# Mutating a nanobody against a Burkholderiales ABM domain protein

The starting design was a 126-residue nanobody that had no reliably predicted position on its target, an ABM domain-containing protein from Burkholderiales.

Target sequence, possibly one domain of the protein: MNITRINTFVAKDGMEKSLREFLVSIVPLVEQSQGCASCQLLQNQHKPNEFILIEAWDSVSAHKASLKNIPPEKFSVVAPMLANPPTGSYYAAQI

Starting nanobody: QVQLVESGGGLVQAGDSLRLSCAASGRTFGVAIMAWFRQAPGKEREFVAAILLRSGITYYADSVRGRFTISKDNAKNTVNLRMNSLKSEDTAIYYCAAEPLSLLFMIPDPEAYDYWGQGTQVTVSS

Backbone model:
Amino acid sequence: MNITRINTFVAKDGMEKSLREFLVSIVPLVEQSQGCASCQLLQNQHKPNEFILIEAWDSVSAHKASLKNIPPEKFSVVAPMLANPPTGSYYAAQI
Amino acid sequence: QVQLVESGGGLVQAGDSLRLSCAASGRTFGVAIMAWFRQAPGKEREFVAAILLRSGITYYADSVRGRFTISKDNAKNTVNLRMNSLKSEDTAIYYCAAEPLSLLFMIPDPEAYDYWGQGTQVTVSS
Repeated sequence: MNITRINTFVAKDGMEKSLREFLVSIVPLVEQSQGCASCQLLQNQHKPNEFILIEAWDSVSAHKASLKNIPPEKFSVVAPMLANPPTGSYYAAQI
Repeated sequence: QVQLVESGGGLVQAGDSLRLSCAASGRTFGVAIMAWFRQAPGKEREFVAAILLRSGITYYADSVRGRFTISKDNAKNTVNLRMNSLKSEDTAIYYCAAEPLSLLFMIPDPEAYDYWGQGTQVTVSS
């Protein structure tokens, strides 16, 4: 079963460049994860502090397993850059 | 292997304060995040607040920011939720949750949390 994960990240004012650089560094780690078919980083054209990762996974379990393997220090680095906790959901293709 | 026990729920009037506690026991050494969620009748479980146990960094849902405070007591493996200026819409079962990894990309997502308490009822009368 294929599943799409869409995550939204909002930078604190003045942290947009730092957050983008962090997310750019994460994309290869996500893409190399077992069960990942693709990962795309997007920035909102009118809200430069808002970013989206769109990820294609074989399963919800594959996505969750990938996050358990991320070094804990990467989470500590990004936490001060965020205005709010990242949000996200799983989406199943309808066609 | 982590057990969570919530306490401090009850019936209060709008405008009152209440303090919830969540005691963690078992193999708690590896727990990285503790959080509060709530579920009102007929609604999905929603994120309330979280704390990163190592750094002390906190996160809040917009609906509670400025009214609720999450804090930790490392000596007791306890996380507290102080709820001020309670409103009738705060009526819900409040659940403590724990996650052994720092899944910052999923903090508000109940799917991220491996361990859950049984919940404590908070009822706010108008």

All structures and binding effects described here came from computer prediction, not laboratory testing. Residues are numbered sequentially along each chain, without an antibody numbering scheme. A script mutated the binder, always starting from the best design so far, and only improvements were carried forward.

## Round 1: L101→Y, L103→W, L104→R

Three leucines in the binder's CDR3 loop, whose contacts were unknown, gave way to larger residues. This binder was predicted to bind more weakly than the starting design. It also lacked a dependable pose, so contacts could not explain the result.

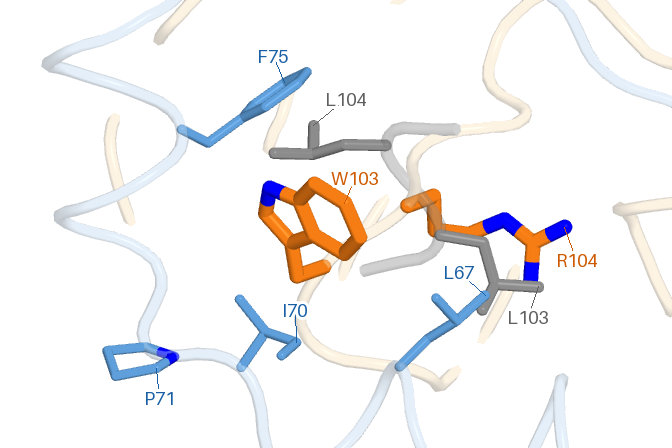
L104→R and L103→W near target L67, I70, P71 and F75, with the old binder laid onto the new pose, old side chains gray, new ones orange and target residues blue. Dashes in these pictures mark polar contacts in a single prediction; the text counts only contacts that most of the models share.

## Round 2: R54→D, Y59→F

These mutations reversed a charge and removed a hydroxyl in the still unplaced CDR2. The variant's interface was predicted to bind far better, and both were kept. F59 settled against target A79, L82, N84 and P85, while D54 found no consistent partner. A plain aromatic ring plausibly suited this largely nonpolar patch, though neither mutation was tested alone.

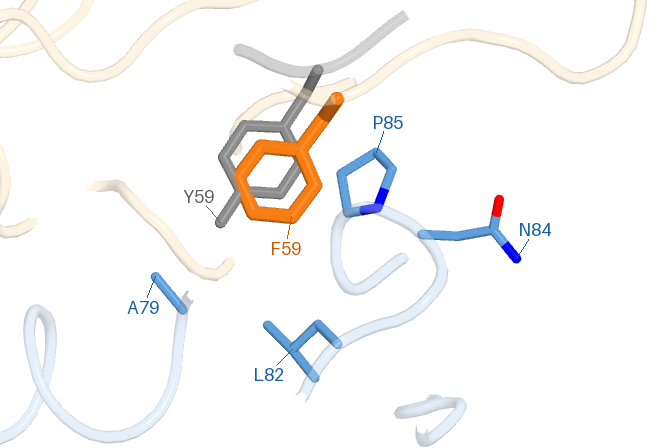
Y59→F beside target A79, L82, N84 and P85.

## Round 3: L52→A, L101→S, L103→F

Binder L52 in CDR2 had grazed target A79, while L101 lay against target F75 and L103 against target L67. The prediction indicated a worse binder. A52 reached target F75 and F103 spanned L67 and K68, but S101 only brushed K68. A small polar serine may have covered the target's F75 ring less well than leucine.

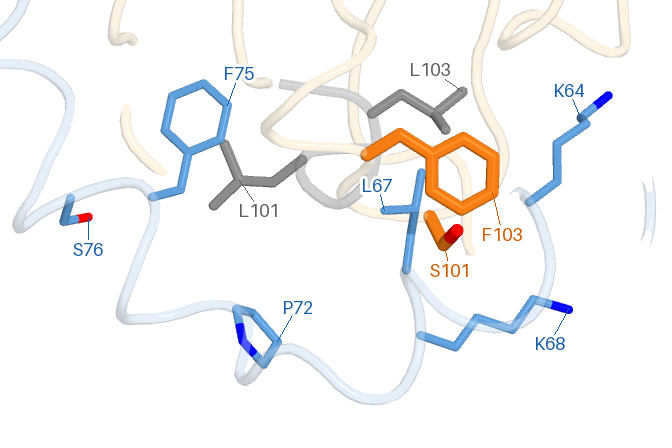
L103→F and L101→S near target L67, K68, P72 and F75.

## Round 4: F59→L, F105→M

Binder F59 had covered the target patch from A79 to P85, and F105 in CDR3 had nestled among target F9, F22, F75 and P86. This binder was expected to bind far more weakly than the best design so far. L59 met only target F75 and P85, and M105 shifted to target N7, F9 and L53. Losing both rings probably loosened the fit at two hydrophobic sites.

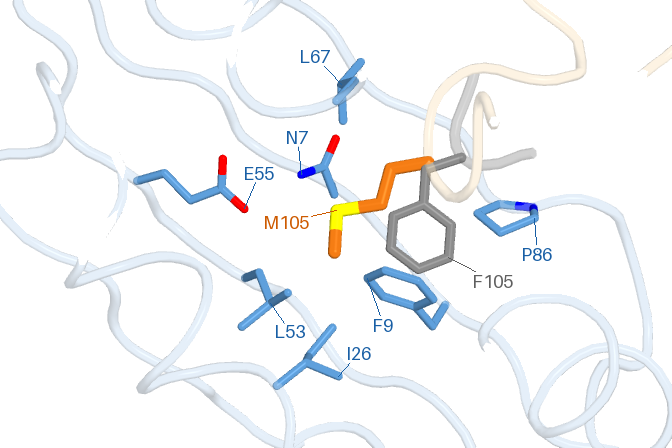
F105→M among target N7, F9, L53 and P86.

## Round 5: S102→R, P108→V, E111→D

In CDR3, S102 had skimmed target L67, K68 and F75, P108 had rested on target P85 and P86, and E111 had grazed target K64. The new interface was computed to bind better, and all three mutations were retained. R102 lay against target F75, V108 met P85 and T87, and D111 stayed marginal. Arginine's long chain may have covered surface beyond serine's reach, but its share of the gain was unknown.

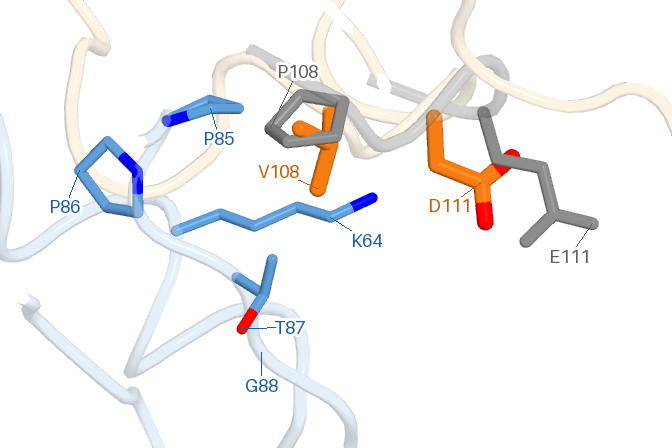
P108→V and E111→D near target K64, P85, P86 and T87.

## Round 6: F105→L, V108→A, D111→L

Binder F105 had contacted target F9, F22 and F75, with a backbone hydrogen bond to N7. V108 had touched target P85 and T87, and D111 had brushed K64. The result was predicted to be a far worse binder. L105 lost target F22 and N7, A108 lost T87, and CDR2 contacts thinned. These losses apparently outweighed L111's contact with target Y90 and backbone hydrogen bond to K64.

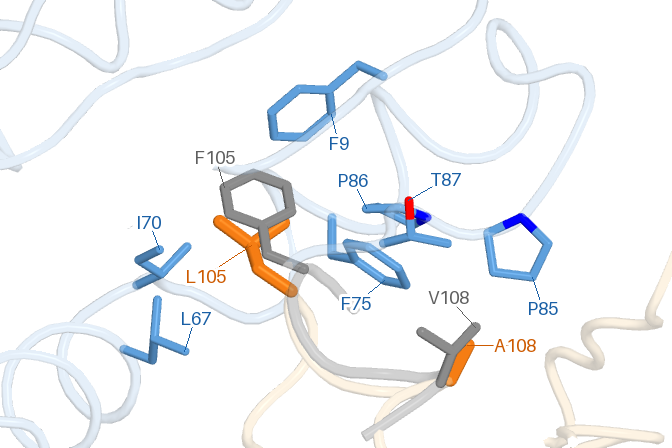
F105→L and V108→A near target F9, L67, F75, P85 and T87.

## Round 7: F59→I, L104→I, D111→H

Binder F59 had rested on target L82, N84 and P85, L104 on F75 and A79, and D111 lightly on K64. Predicted binding was far weaker than for the best design so far. H111 engaged target K64 and Y90, but I59 only grazed P85 and I104 lost A79. Binder I57 also left target A79 and P80, and framework R65 lost its hydrogen bond to target N84, suggesting that this side of the interface had loosened.

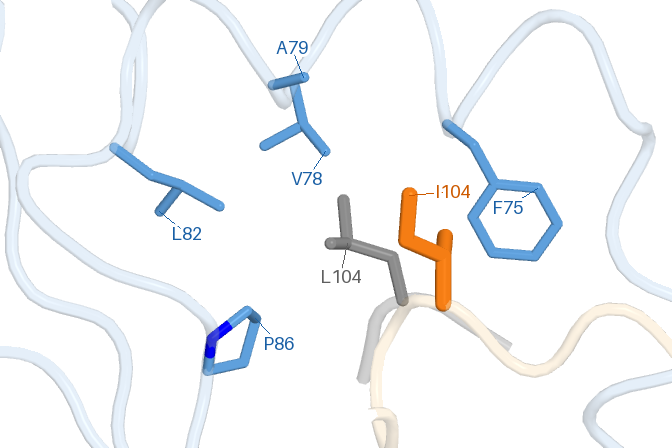
L104→I beside target F75, V78 and A79.

## Round 8: D54→K, I57→V

In CDR2, D54 had just reached target S76, and I57 had lain against target A79 and P80. This variant's interface was modelled as binding worse. V57 preserved both contacts, and K54 had no lasting partner. Binder F105 lost its backbone hydrogen bond to target N7, but the local contacts offered little explanation.

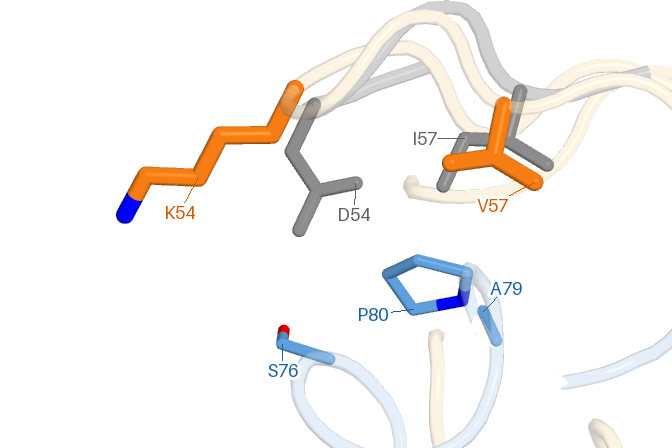
I57→V and D54→K near target S76, A79 and P80.

## Round 9: I57→F, F59→M, D111→P

Binder I57 had touched target A79 and P80, F59 had covered L82, N84 and P85, and D111 had skimmed K64. The calculation pointed to a far worse binder. F57 held the same partners and P111 made a backbone hydrogen bond to target K64, but M59 lost L82 and N84. A ring at 57 seemingly could not substitute for one at 59.

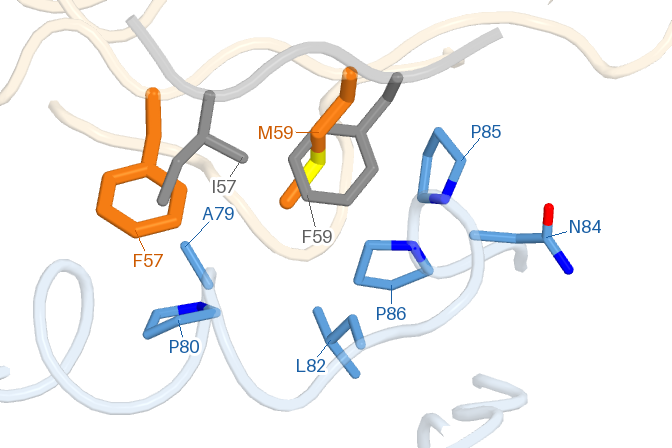
F59→M and I57→F near target A79, P80, L82, N84 and P85.

## Round 10: R102→F, L103→V, M106→W

Binder R102 had leaned on target F75 and L103 on L67, while M106, also in CDR3, had stretched across target R5, H63, K64, L67 and Y90. This binder was predicted to bind far more weakly than the best design so far. F102 retained target F75, but V103 only brushed L67 and W106 kept L67 alone. Rigid tryptophan probably could not follow the surface as flexible methionine had.

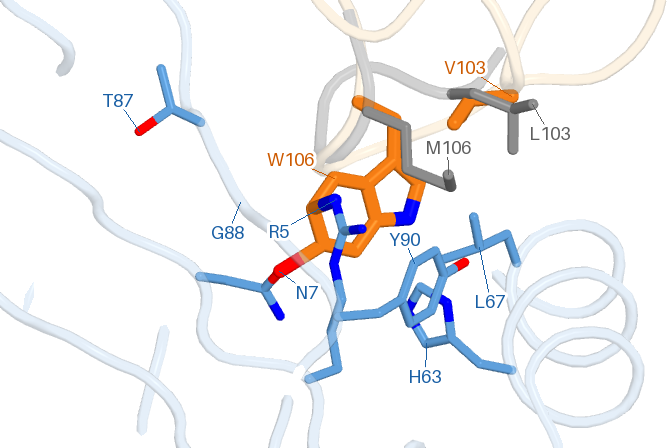
M106→W and L103→V near target R5, H63, L67 and Y90.

## Round 11: I57→L, F105→P

Binder I57 had sat on target A79 and P80, and F105 among the target's phenylalanines, its backbone bonded to N7. The variant was predicted to bind about the same and was not adopted. L57 kept both contacts, while P105 touched target L67 and F75 and made a backbone hydrogen bond to R5. Proline's constraint on the loop may have offset the lost aromatic contacts.

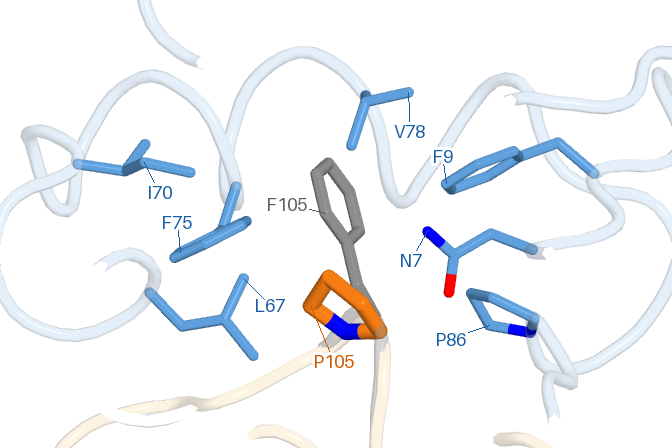
F105→P near target N7, F9, L67 and F75.

## Round 12: L101→I, D109→E

In CDR3, L101 by now had no consistent target contact, and D109 only grazed target R5 and Y90. The prediction showed a far better binder, and both mutations were carried forward. I101 fitted against target P72 and F75, and E109 formed a salt bridge with target R5. Glutamate's extra methylene probably brought the charge within reach, although either mutation could have driven the gain.

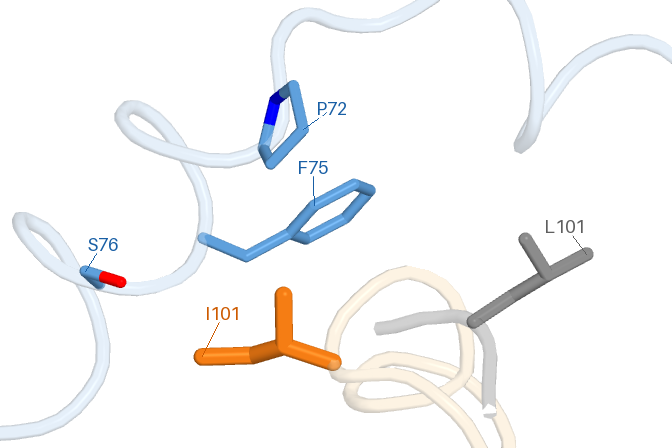
L101→I near target P72, F75 and S76, with the old binder laid onto the new pose.

## Round 13: L52→F, F59→I

Binder L52 had brushed target A79, and F59 had covered L82, N84 and P85. This binder was computed to bind far more weakly than the best design so far. F52 reached target F75, but I59 retained only P85. As in round 7, binder I57 and R65 lost their contacts, suggesting that the ring at 59 helped seat its neighbours.

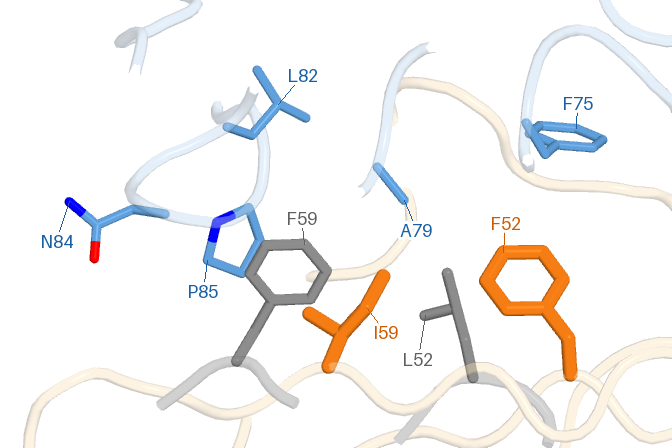
F59→I and L52→F near target F75, A79, L82, N84 and P85.

## Round 14: L52→M, F105→K

Binder L52 had lightly touched target A79, while F105 had lain among F9, F22 and F75. The resulting interface was expected to bind far worse. M52 met target F75, while K105 lost F22 and F75 but gained a salt bridge to target E55. That pairing may not have repaid the cost of placing a charge in hydrophobic surroundings.

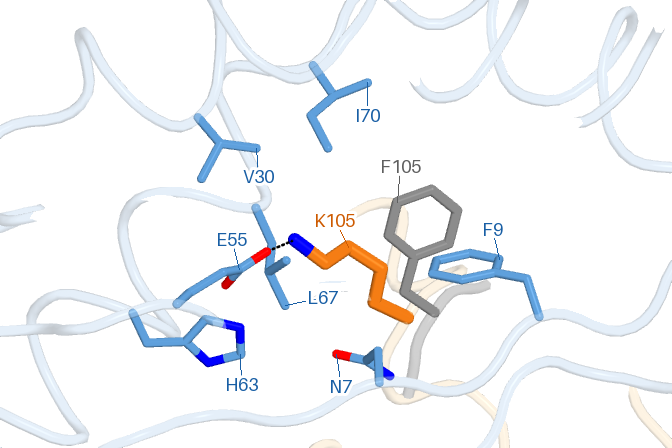
K105, from the F105→K mutation, near target N7, F9, E55 and L67.

## Round 15: D54→K, I57→V, E99→A

Neither D54 nor CDR3 residue E99 had a steady target partner, and I57 had rested on target A79 and P80. The combination was predicted to be a better binder, and all three mutations were kept. V57 held the same contacts and K54 and A99 made none consistently, so contacts did not explain the gain. The two CDR2 mutations had fared worse in round 8; the difference could reflect E99→A, the round 12 mutations, or both.

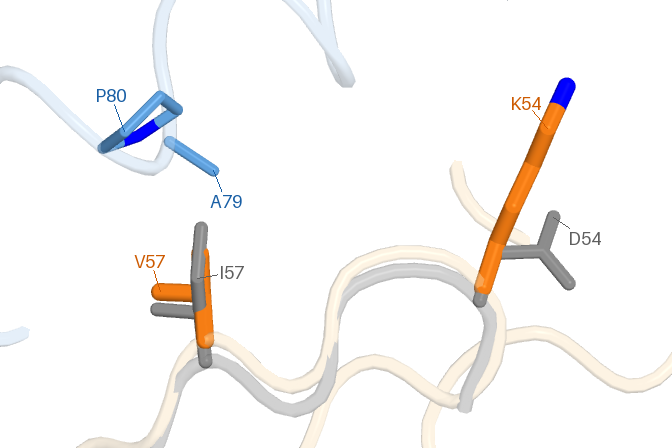
I57→V and D54→K near target A79 and P80.

## Round 16: L52→I, L104→Y

Binder L52 had skimmed target A79, and L104 had lain against F75 and A79. Predicted binding fell far below that of the best design so far. I52 stayed marginal, while Y104 added target V78, L82 and P86. Binder F105 lost its backbone hydrogen bond to target N7, so the larger ring may have won its contacts by displacing the loop.

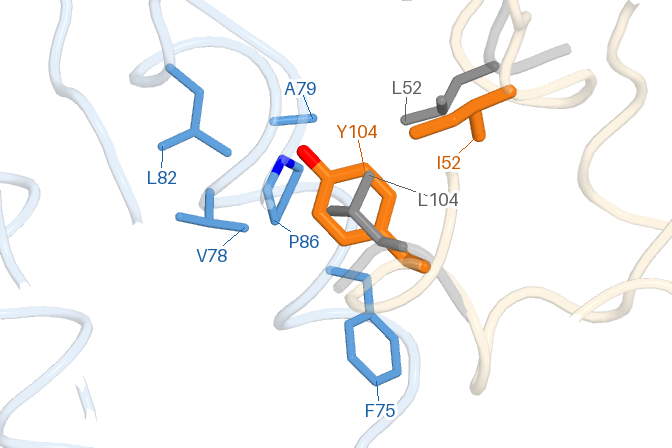
L104→Y and L52→I near target F75, V78, A79, L82 and P86.

## Round 17: R102→Q, L104→I, F105→M

Binder R102 had contacted target L67, K68 and F75, its positive charge close to that of K68. L104 had touched target F75 and A79, and F105 had met F9, F22 and F75. This variant's interface was predicted to bind worse. Q102 removed the repulsion and hydrogen bonded to the target backbone at K68 and I70. However, I104 lost target F75 and M105 lost F22, which perhaps cost more.

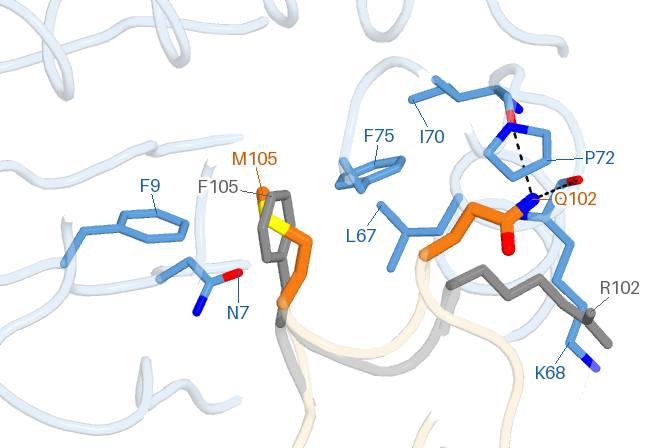
F105→M and R102→Q near target F9, L67, K68, I70 and F75.

## Round 18: F59→Y, L104→I, F105→Y

Binder F59 had covered target L82, N84 and P85, L104 had touched F75 and A79, and F105 had sat among the phenylalanines, bonded to N7. The model indicated a far worse binder. I104 kept its partners. Y59 hydrogen bonded to the backbone of target A79 but lost L82, while Y105 kept the aromatic contacts but lost the N7 bond. The added hydroxyls may have been awkward to accommodate at these nonpolar sites.

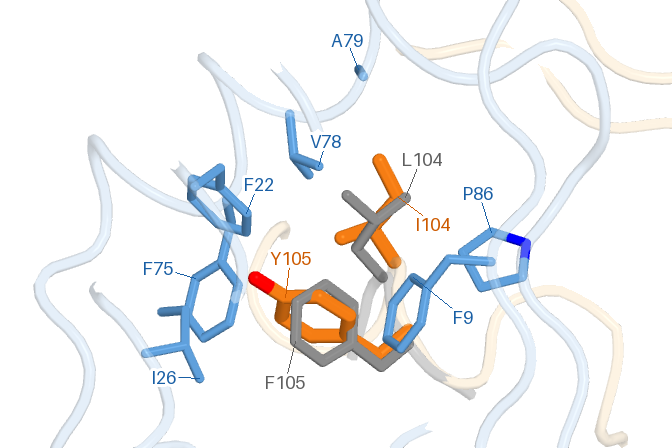
F105→Y and L104→I near target F9, F22, F75, V78 and A79.

## What the predictions favored for this target

The best design overall came from round 15. It had a confidently modelled interface and was predicted to bind far better than the start. It carried R54→K, I57→V, Y59→F, E99→A, L101→I, S102→R, P108→V, D109→E and E111→D.

Final nanobody: QVQLVESGGGLVQAGDSLRLSCAASGRTFGVAIMAWFRQAPGKEREFVAAILLKSGVTFYADSVRGRFTISKDNAKNTVNLRMNSLKSEDTAIYYCAAAPIRLLFMIVEPDAYDYWGQGTQVTVSS

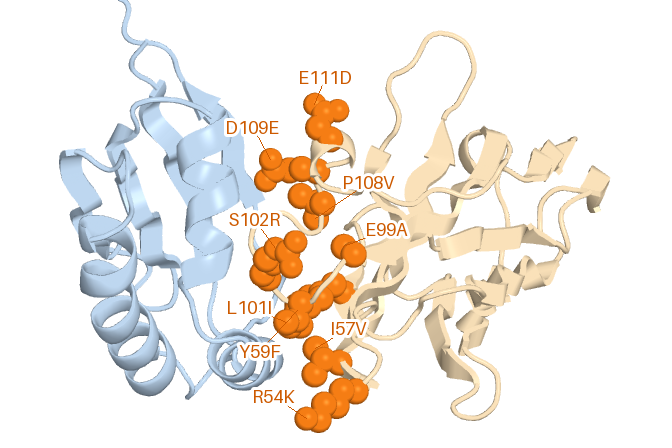
The whole final complex, with the target pale blue, the binder pale orange and side chains that differ from the start as orange spheres.

The predictions favored a hydrophobic core built around target F75. Binder F105 sat among target F9, F22 and F75, with a backbone hydrogen bond to N7, while aliphatic I101 and L104 and the long chain of R102 also met F75. Flexible M106 spanned target R5, K64, L67 and Y90, and I107 and V108 lay against P85.

In CDR2, the predictions favored phenylalanine at 59, against target L82, N84 and P85, and a modest aliphatic residue at 57, against A79 and P80. Polar support came from binder E109 pairing with target R5 and binder R65 hydrogen bonding to target N84.

Because mutations came in groups, the cautions remain inferences. Every variant replacing F59 fared far worse, and those replacing F105 fared worse or far worse, apart from the roughly neutral one with proline. The predictions argued against hydroxyls on these two rings, a charge at 105, and bulky aromatics at 104 or 106. They favored preserving the hydrophobic fit over adding contacts at its expense.